Designing a nanobody against a bacterial HEPN domain-containing protein

The nanobody covered a mostly helical surface of a bacterial HEPN domain-containing protein, together with its N-terminal loop. Aromatic and aliphatic side chains lay there among polar and charged ones. All structures and binding effects here were computed, and no binder was made or assayed.

Target: MAGRMNTYAEFAENDYKFFRQSYDSGNKGSALAALGQSICERYLKHIISECAHPENESEAVSKESVLRTHSLRRLMRYISGDMGIDIPDETESALDRIDGFYFTTRYPGDDSFIPTERDIDRADKAVHLCRDFVFQTMSEIEQK

Starting nanobody: EVQLVESGGGLVQAGGSLRLSCVASGIKLEDLILAWYRQPPGNERDWVATILGDDVGAADSVKGRFTVSRDNAKNTLYLQMNSLEPEDTATYYCWDLGREIWGQGTLVTVSS

The predicted pose of the binder on its target:
Amino acid sequence: MAGRMNTYAEFAENDYKFFRQSYDSGNKGSALAALGQSICERYLKHIISECAHPENESEAVSKESVLRTHSLRRLMRYISGDMGIDIPDETESALDRIDGFYFTTRYPGDDSFIPTERDIDRADKAVHLCRDFVFQTMSEIEQK
Amino acid sequence: EVQLVESGGGLVQAGGSLRLSCVASGIKLEDLILAWYRQPPGNERDWVATILGDDVGAADSVKGRFTVSRDNAKNTLYLQMNSLEPEDTATYYCWDLGREIWGQGTLVTVSS
Repeated sequence: MAGRMNTYAEFAENDYKFFRQSYDSGNKGSALAALGQSICERYLKHIISECAHPENESEAVSKESVLRTHSLRRLMRYISGDMGIDIPDETESALDRIDGFYFTTRYPGDDSFIPTERDIDRADKAVHLCRDFVFQTMSEIEQK
Repeated sequence: EVQLVESGGGLVQAGGSLRLSCVASGIKLEDLILAWYRQPPGNERDWVATILGDDVGAADSVKGRFTVSRDNAKNTLYLQMNSLEPEDTATYYCWDLGREIWGQGTLVTVSS
């Protein structure tokens, strides 16, 4: 008997709980940057997964492709462009600032970007704004 | 290239203990953000615990009973499960958050 597949928001919420515990305890270790971006990525993918309804094969391929990305900018473009859902300027700006943090912890110790404590604070802000945006968006869609 | 392999599952009586292992290959475990999840039969996967550096976060249902540790020399993450209850019956998975990679899972059955 197969269990049901977790939604993107369920994964994001679980990682959010850990993020809150770690960040609120004063941890600003660089791995929180990758976690913060991953949380935002999954929240954005939740909107796409639940609310994008392809009408042909080309649109279905496009949806599947964007769900495989780690680019917050690409996810935001799909949501605002293909889905016509407005993203508040502050949220978009916060997500833009952390786009790419996914790759910062893949190869620690090489020439890749190493997040500063300020970058971790940016991740915290983006996580809050992204989560609020997605819950608000899902609530508005459900009221239609 | 990166693989996670769980082991240590089995049948255990309520009140018993098990230690699960998750061996990482293709990358150093210390470079990973790792979590334990479990999937009870017929249900979705539930979060158990996450480790990041020295920080461990755990679900309320397992706090005080389950302990997460790692051995970097063996590239292995451990889940020590004590005071097991029938509700702990599930397939246990380790998960690399950064690469979104699951292991194959290891089944734990807790009999009353």

Residues are numbered sequentially along each chain, not by an antibody scheme. Each design was made from, and compared with, the best so far, called the working design.

1. L97M changed a CDR3 leucine that rested against target D15 and L35. Predicted binding was about the same, and leucine stayed. Methionine kept the L35 contact and made a backbone hydrogen bond to target R42, but left D15, so gains and losses may have cancelled.

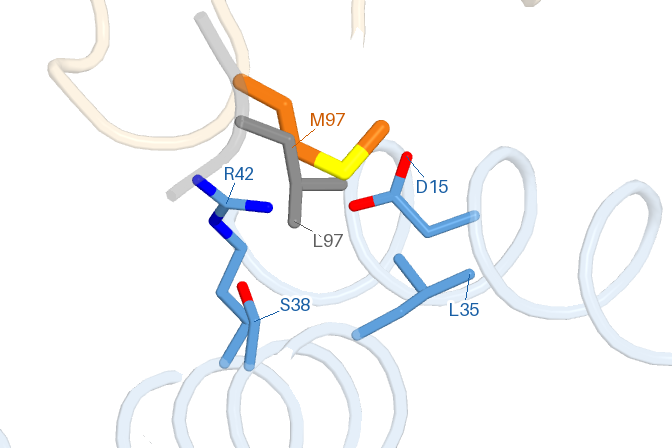
L97M near target D15, L35 and R42, with the old side chain gray, the new one orange and target residues blue. The close-ups each come from a single predicted structure, whose polar contacts are dashed; a bond that most other predictions lack is treated as absent in the text.

2. G98L replaced a CDR3 glycine whose backbone hydrogen-bonded to target Y102. Predicted binding became much stronger, making this the working design. Leucine preserved that bond and nestled against target A34 and Y102, probably covering nonpolar surface that glycine had left open.

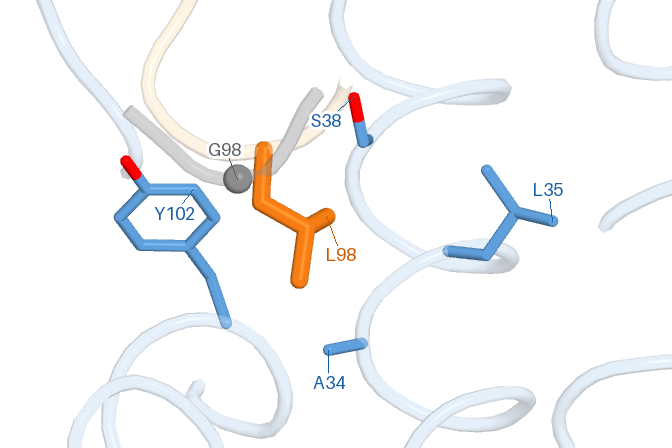
G98L beside target A34, L35 and Y102.

3. L97T altered the leucine that now touched target D15 and bonded to R42 through its backbone. With predicted binding essentially unchanged, the change was not kept. Threonine retained only the backbone bond, suggesting that leucine's packing contributed little.

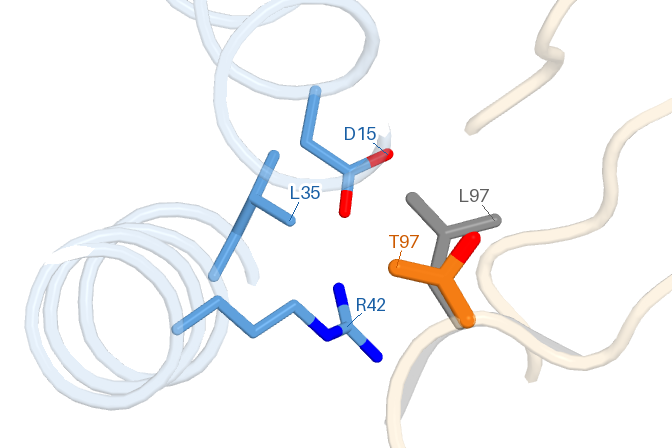
L97T beside target D15, L35 and R42.

4. V56A shortened a CDR2 valine that only grazed target F18 and Q21. It made little difference to predicted binding, and valine remained. Alanine still brushed F18, as might be expected of a peripheral position.

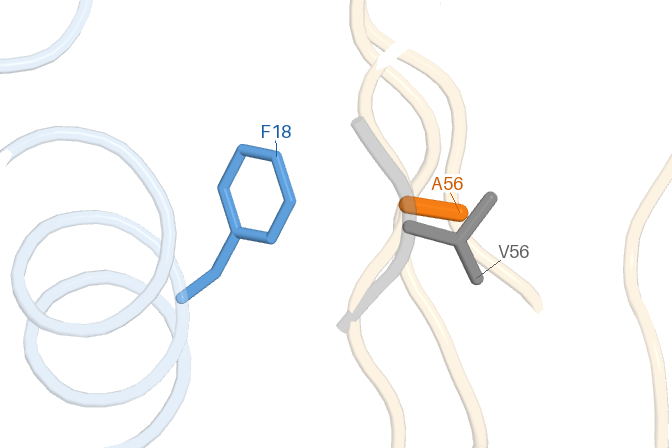
V56A near target F18.

5. T50R/D55W/L98D changed two CDR2 residues and one in CDR3. T50 had touched target F18, D55 had contacted target F18, S22 and N27, and L98 had lain against target A34 and Y102. Predicted binding was far weaker, and the design was dropped. No reliable pose emerged. Charges beside nonpolar surface may have been costly, but no single change could be blamed.

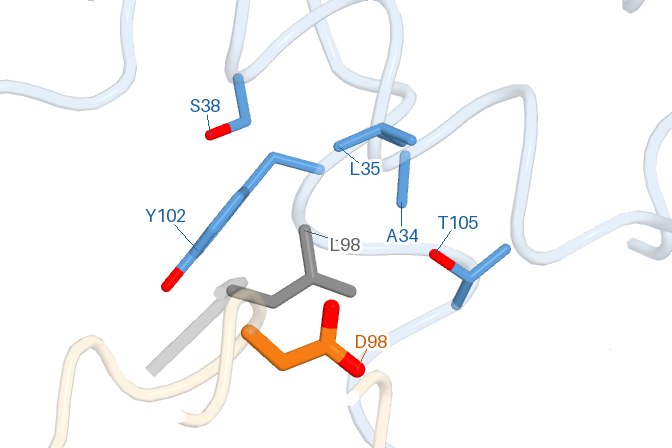
L98D, overlaid on the earlier design's pose, near target A34, L35 and Y102.

6. D31A/L52Q/L98V spanned all three CDRs. D31 had no steady partner, L52 touched target F18 and A31, and L98 met target A34 and Y102. Much weaker predicted binding ruled this set out. The nanobody could not be placed with confidence, so contacts could not show which change mattered.

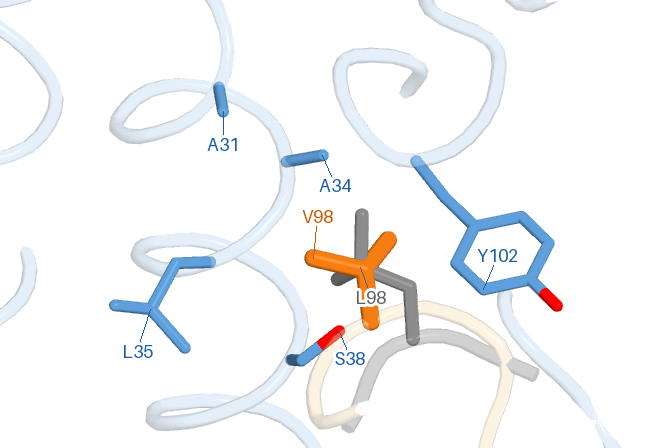
L98V near target A34, L35 and Y102.

7. D55L replaced the CDR2 aspartate that touched target F18 and hydrogen-bonded to S22 and N27. Predicted binding weakened, so aspartate stayed. Leucine lay against all three, but its side chain could form no hydrogen bonds, the likely source of the loss.

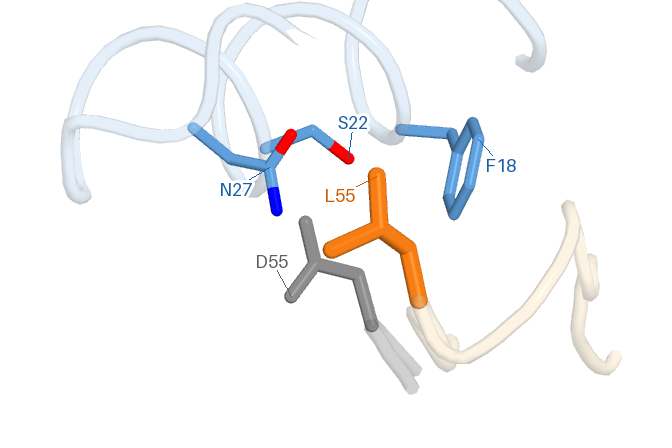
D55L beside target F18, S22 and N27.

8. L97E put an acid in place of the CDR3 leucine contacting target D15 and R42. The design was predicted to bind more weakly and was set aside. Glutamate formed a salt bridge with R42 but also approached the negative D15, and that repulsion may have outweighed the gain.

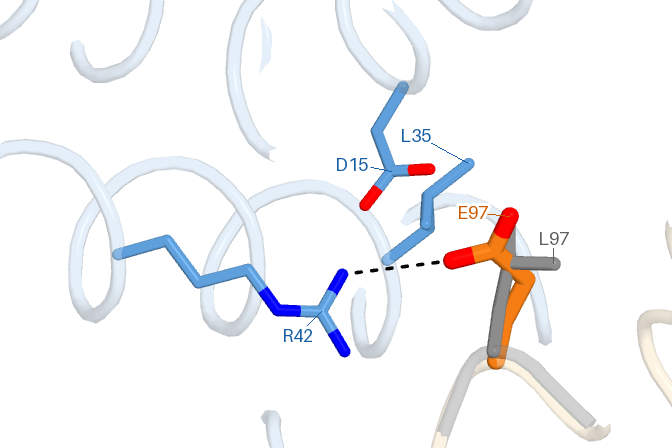
L97E beside target D15, L35 and R42.

9. D55N/G57L/L97T combined changes in CDR2 and CDR3. D55 had bonded to target S22 and N27, G57 had scarcely reached target F18 and Q21, and L97 had contacted target D15 and R42. Predicted binding was stronger, and all three changes joined G98L in the working design. N55 hydrogen-bonded to target Q21 and S22, L57 covered target K17, F18 and Q21, and T97 hydrogen-bonded to both target D15 and R42. Added packing and polar bonds plausibly helped, though the credit could not be divided, and L97T alone had been neutral.

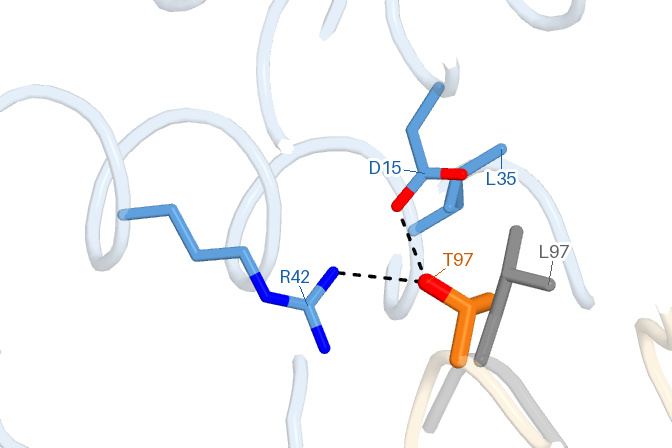
L97T with target D15, L35 and R42.

10. I33V trimmed a CDR1 isoleucine lying against target A31 and L35. Predicted binding held level, and isoleucine was retained. Valine reached only L35, so the A31 contact appeared dispensable.

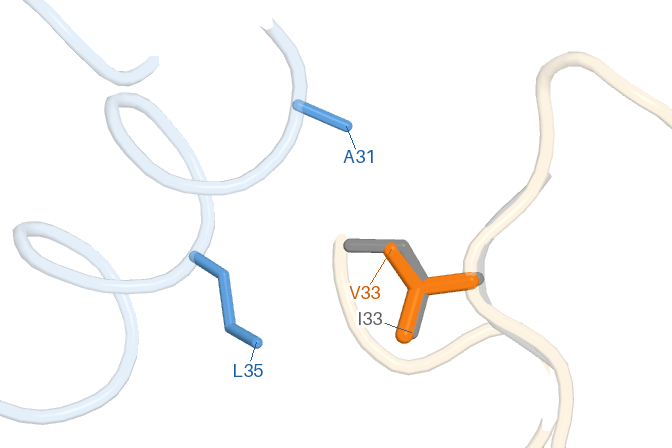
I33V near target A31 and L35.

11. T50E/N55D/T97I changed a threonine resting on target F18, an asparagine bonded to target Q21 and S22, and a threonine linking target D15 and R42. Predicted binding fell sharply, and none was kept. There was no dependable pose to inspect. New acids near F18 or loss of the T97 hydroxyl were possible causes.

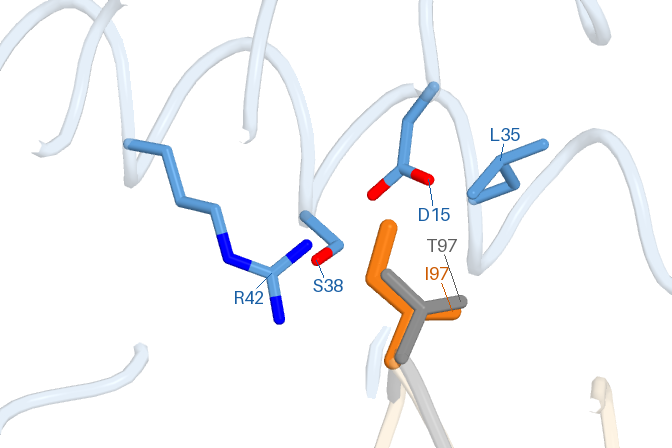
T97I, overlaid on the earlier design's pose, near target D15, L35 and R42.

12. T97K put a positive charge where threonine had hydrogen-bonded to target D15 and R42. The result was far weaker predicted binding, and threonine stayed. Lysine made a salt bridge with D15 but sat near the positive R42. The nanobody shifted, and its framework Y37 lost contact with target F11 and N14. As with glutamate, pairing with one charged neighbor apparently meant repelling the other.

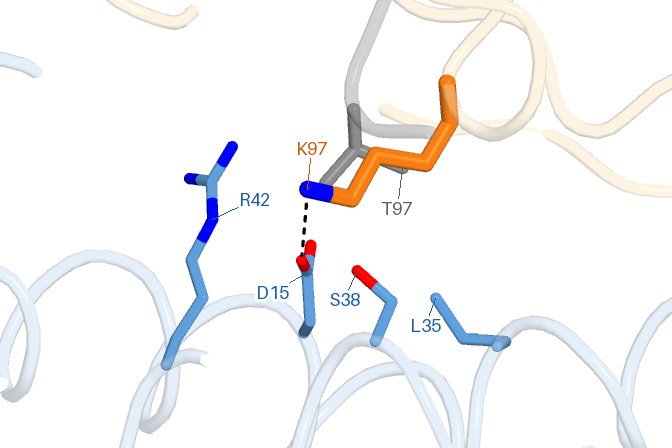
T97K beside target D15, L35 and R42.

13. L98V shortened the CDR3 leucine that now touched target A34, L35 and R106, with its backbone bonded to Y102. Predicted binding hardly moved, and leucine was kept. Valine settled against A34 and Y102, so a smaller nonpolar group seemed sufficient. This pointed toward D31A or L52Q as the problem in design 6, although the working design had since changed.

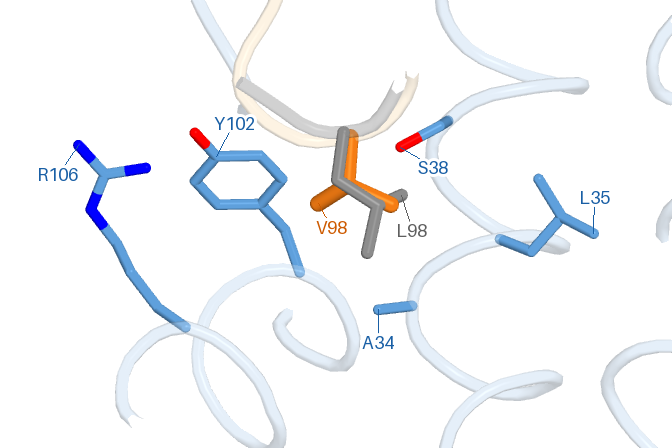
L98V beside target A34, L35, Y102 and R106.

14. L57R replaced the CDR2 leucine spread across target K17, F18 and Q21. Binding was predicted to be much weaker, and the change was discarded. Arginine kept those contacts and hydrogen-bonded to target N14, but brought its charge close to K17. The pose moved, and binder Y37 lost its own bond to N14. Repulsion and displacement probably cost more than the new bonds returned.

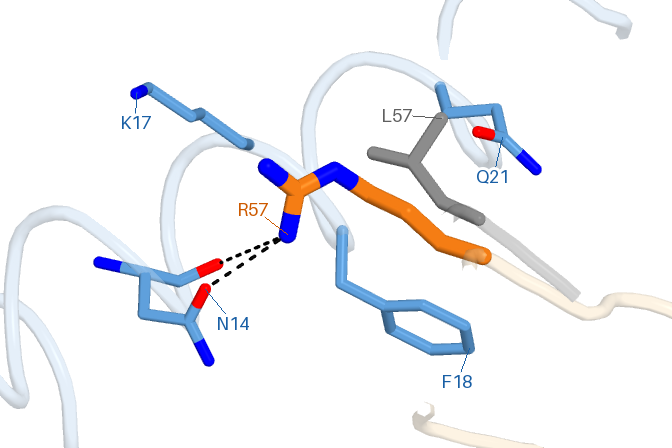
L57R beside target N14, K17, F18 and Q21.

15. T97H introduced a ring in place of the threonine bridging target D15 and R42. Predicted binding was far weaker, leaving the working design unchanged. No trustworthy pose was available to explain this, though a rigid, bulky ring may have fitted poorly between those neighbors.

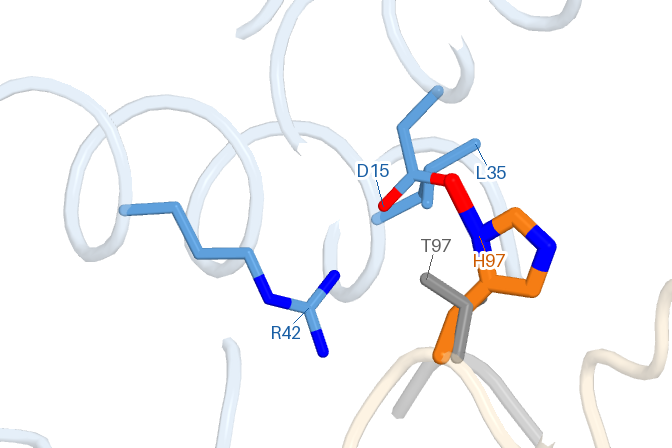
T97H near target D15, L35 and R42.

16. N55K/L57V/R99K altered CDR2 and CDR3. N55 had bonded to target Q21 and S22, L57 had covered target K17, F18 and Q21, and R99 had skimmed target Y102 and R106. Predicted binding came out weaker, and the set was not adopted. K55 touched F18 and Q21 without hydrogen bonds, V57 no longer reached K17, and K99 grazed Y102. Binder T97 also lost its side-chain bonds to target D15 and R42. Any of these losses could have contributed.

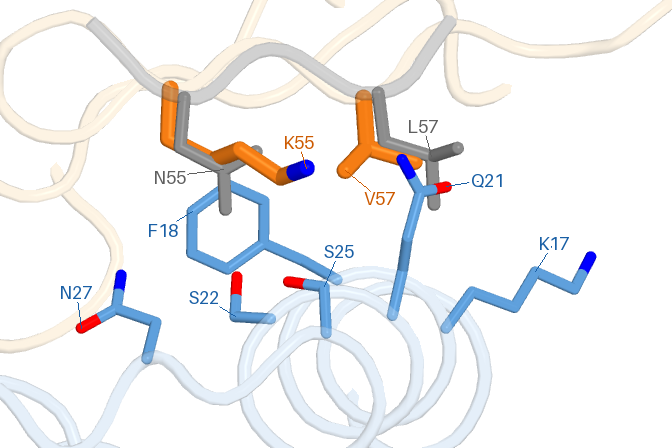
N55K and L57V near target K17, F18, Q21 and S22.

The best overall was design 9, carrying D55N/G57L/L97T/G98L. Its interface was modelled with confidence, and its predicted binding was much stronger than that of the starting nanobody.

Final nanobody: EVQLVESGGGLVQAGGSLRLSCVASGIKLEDLILAWYRQPPGNERDWVATILGDNVLAADSVKGRFTVSRDNAKNTLYLQMNSLEPEDTATYYCWDTLREIWGQGTLVTVSS

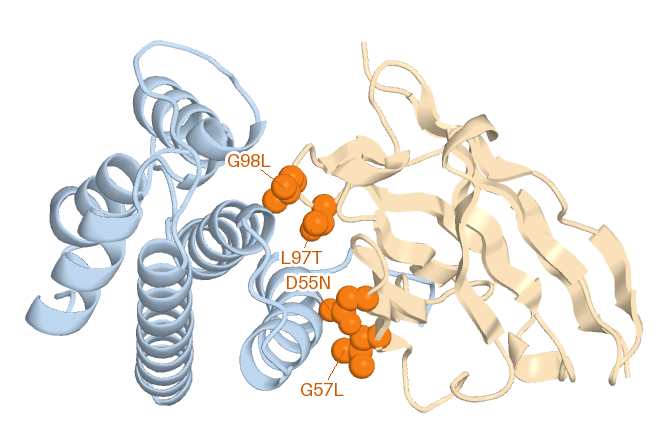
The final complex, with the target pale blue, the binder pale orange and side chains that differ from the start as orange spheres.

Against this target, the predictions favored a nonpolar side chain at binder position 98, leucine or valine, beside target A34 and Y102. Filling that position gave the only gain traced to a single change. Position 97, between target D15 and R42, suited uncharged residues without a ring: threonine could bond to both, and leucine and methionine were tolerated. In CDR2, the favored combination was a hydrogen-bonding residue at 55, facing target S22, and leucine at 57, which joined T50 and L52 around target F18.

Binder Y37 and W102 on target F11, and the salt bridges from binder E44 to target R4 and binder E100 to target R42, also supported the modelled interface but were never varied. The predictions argued against either charge or histidine at 97, a positive charge at 57 beside target K17, and trading the hydrogen bonds at 55 for packing alone.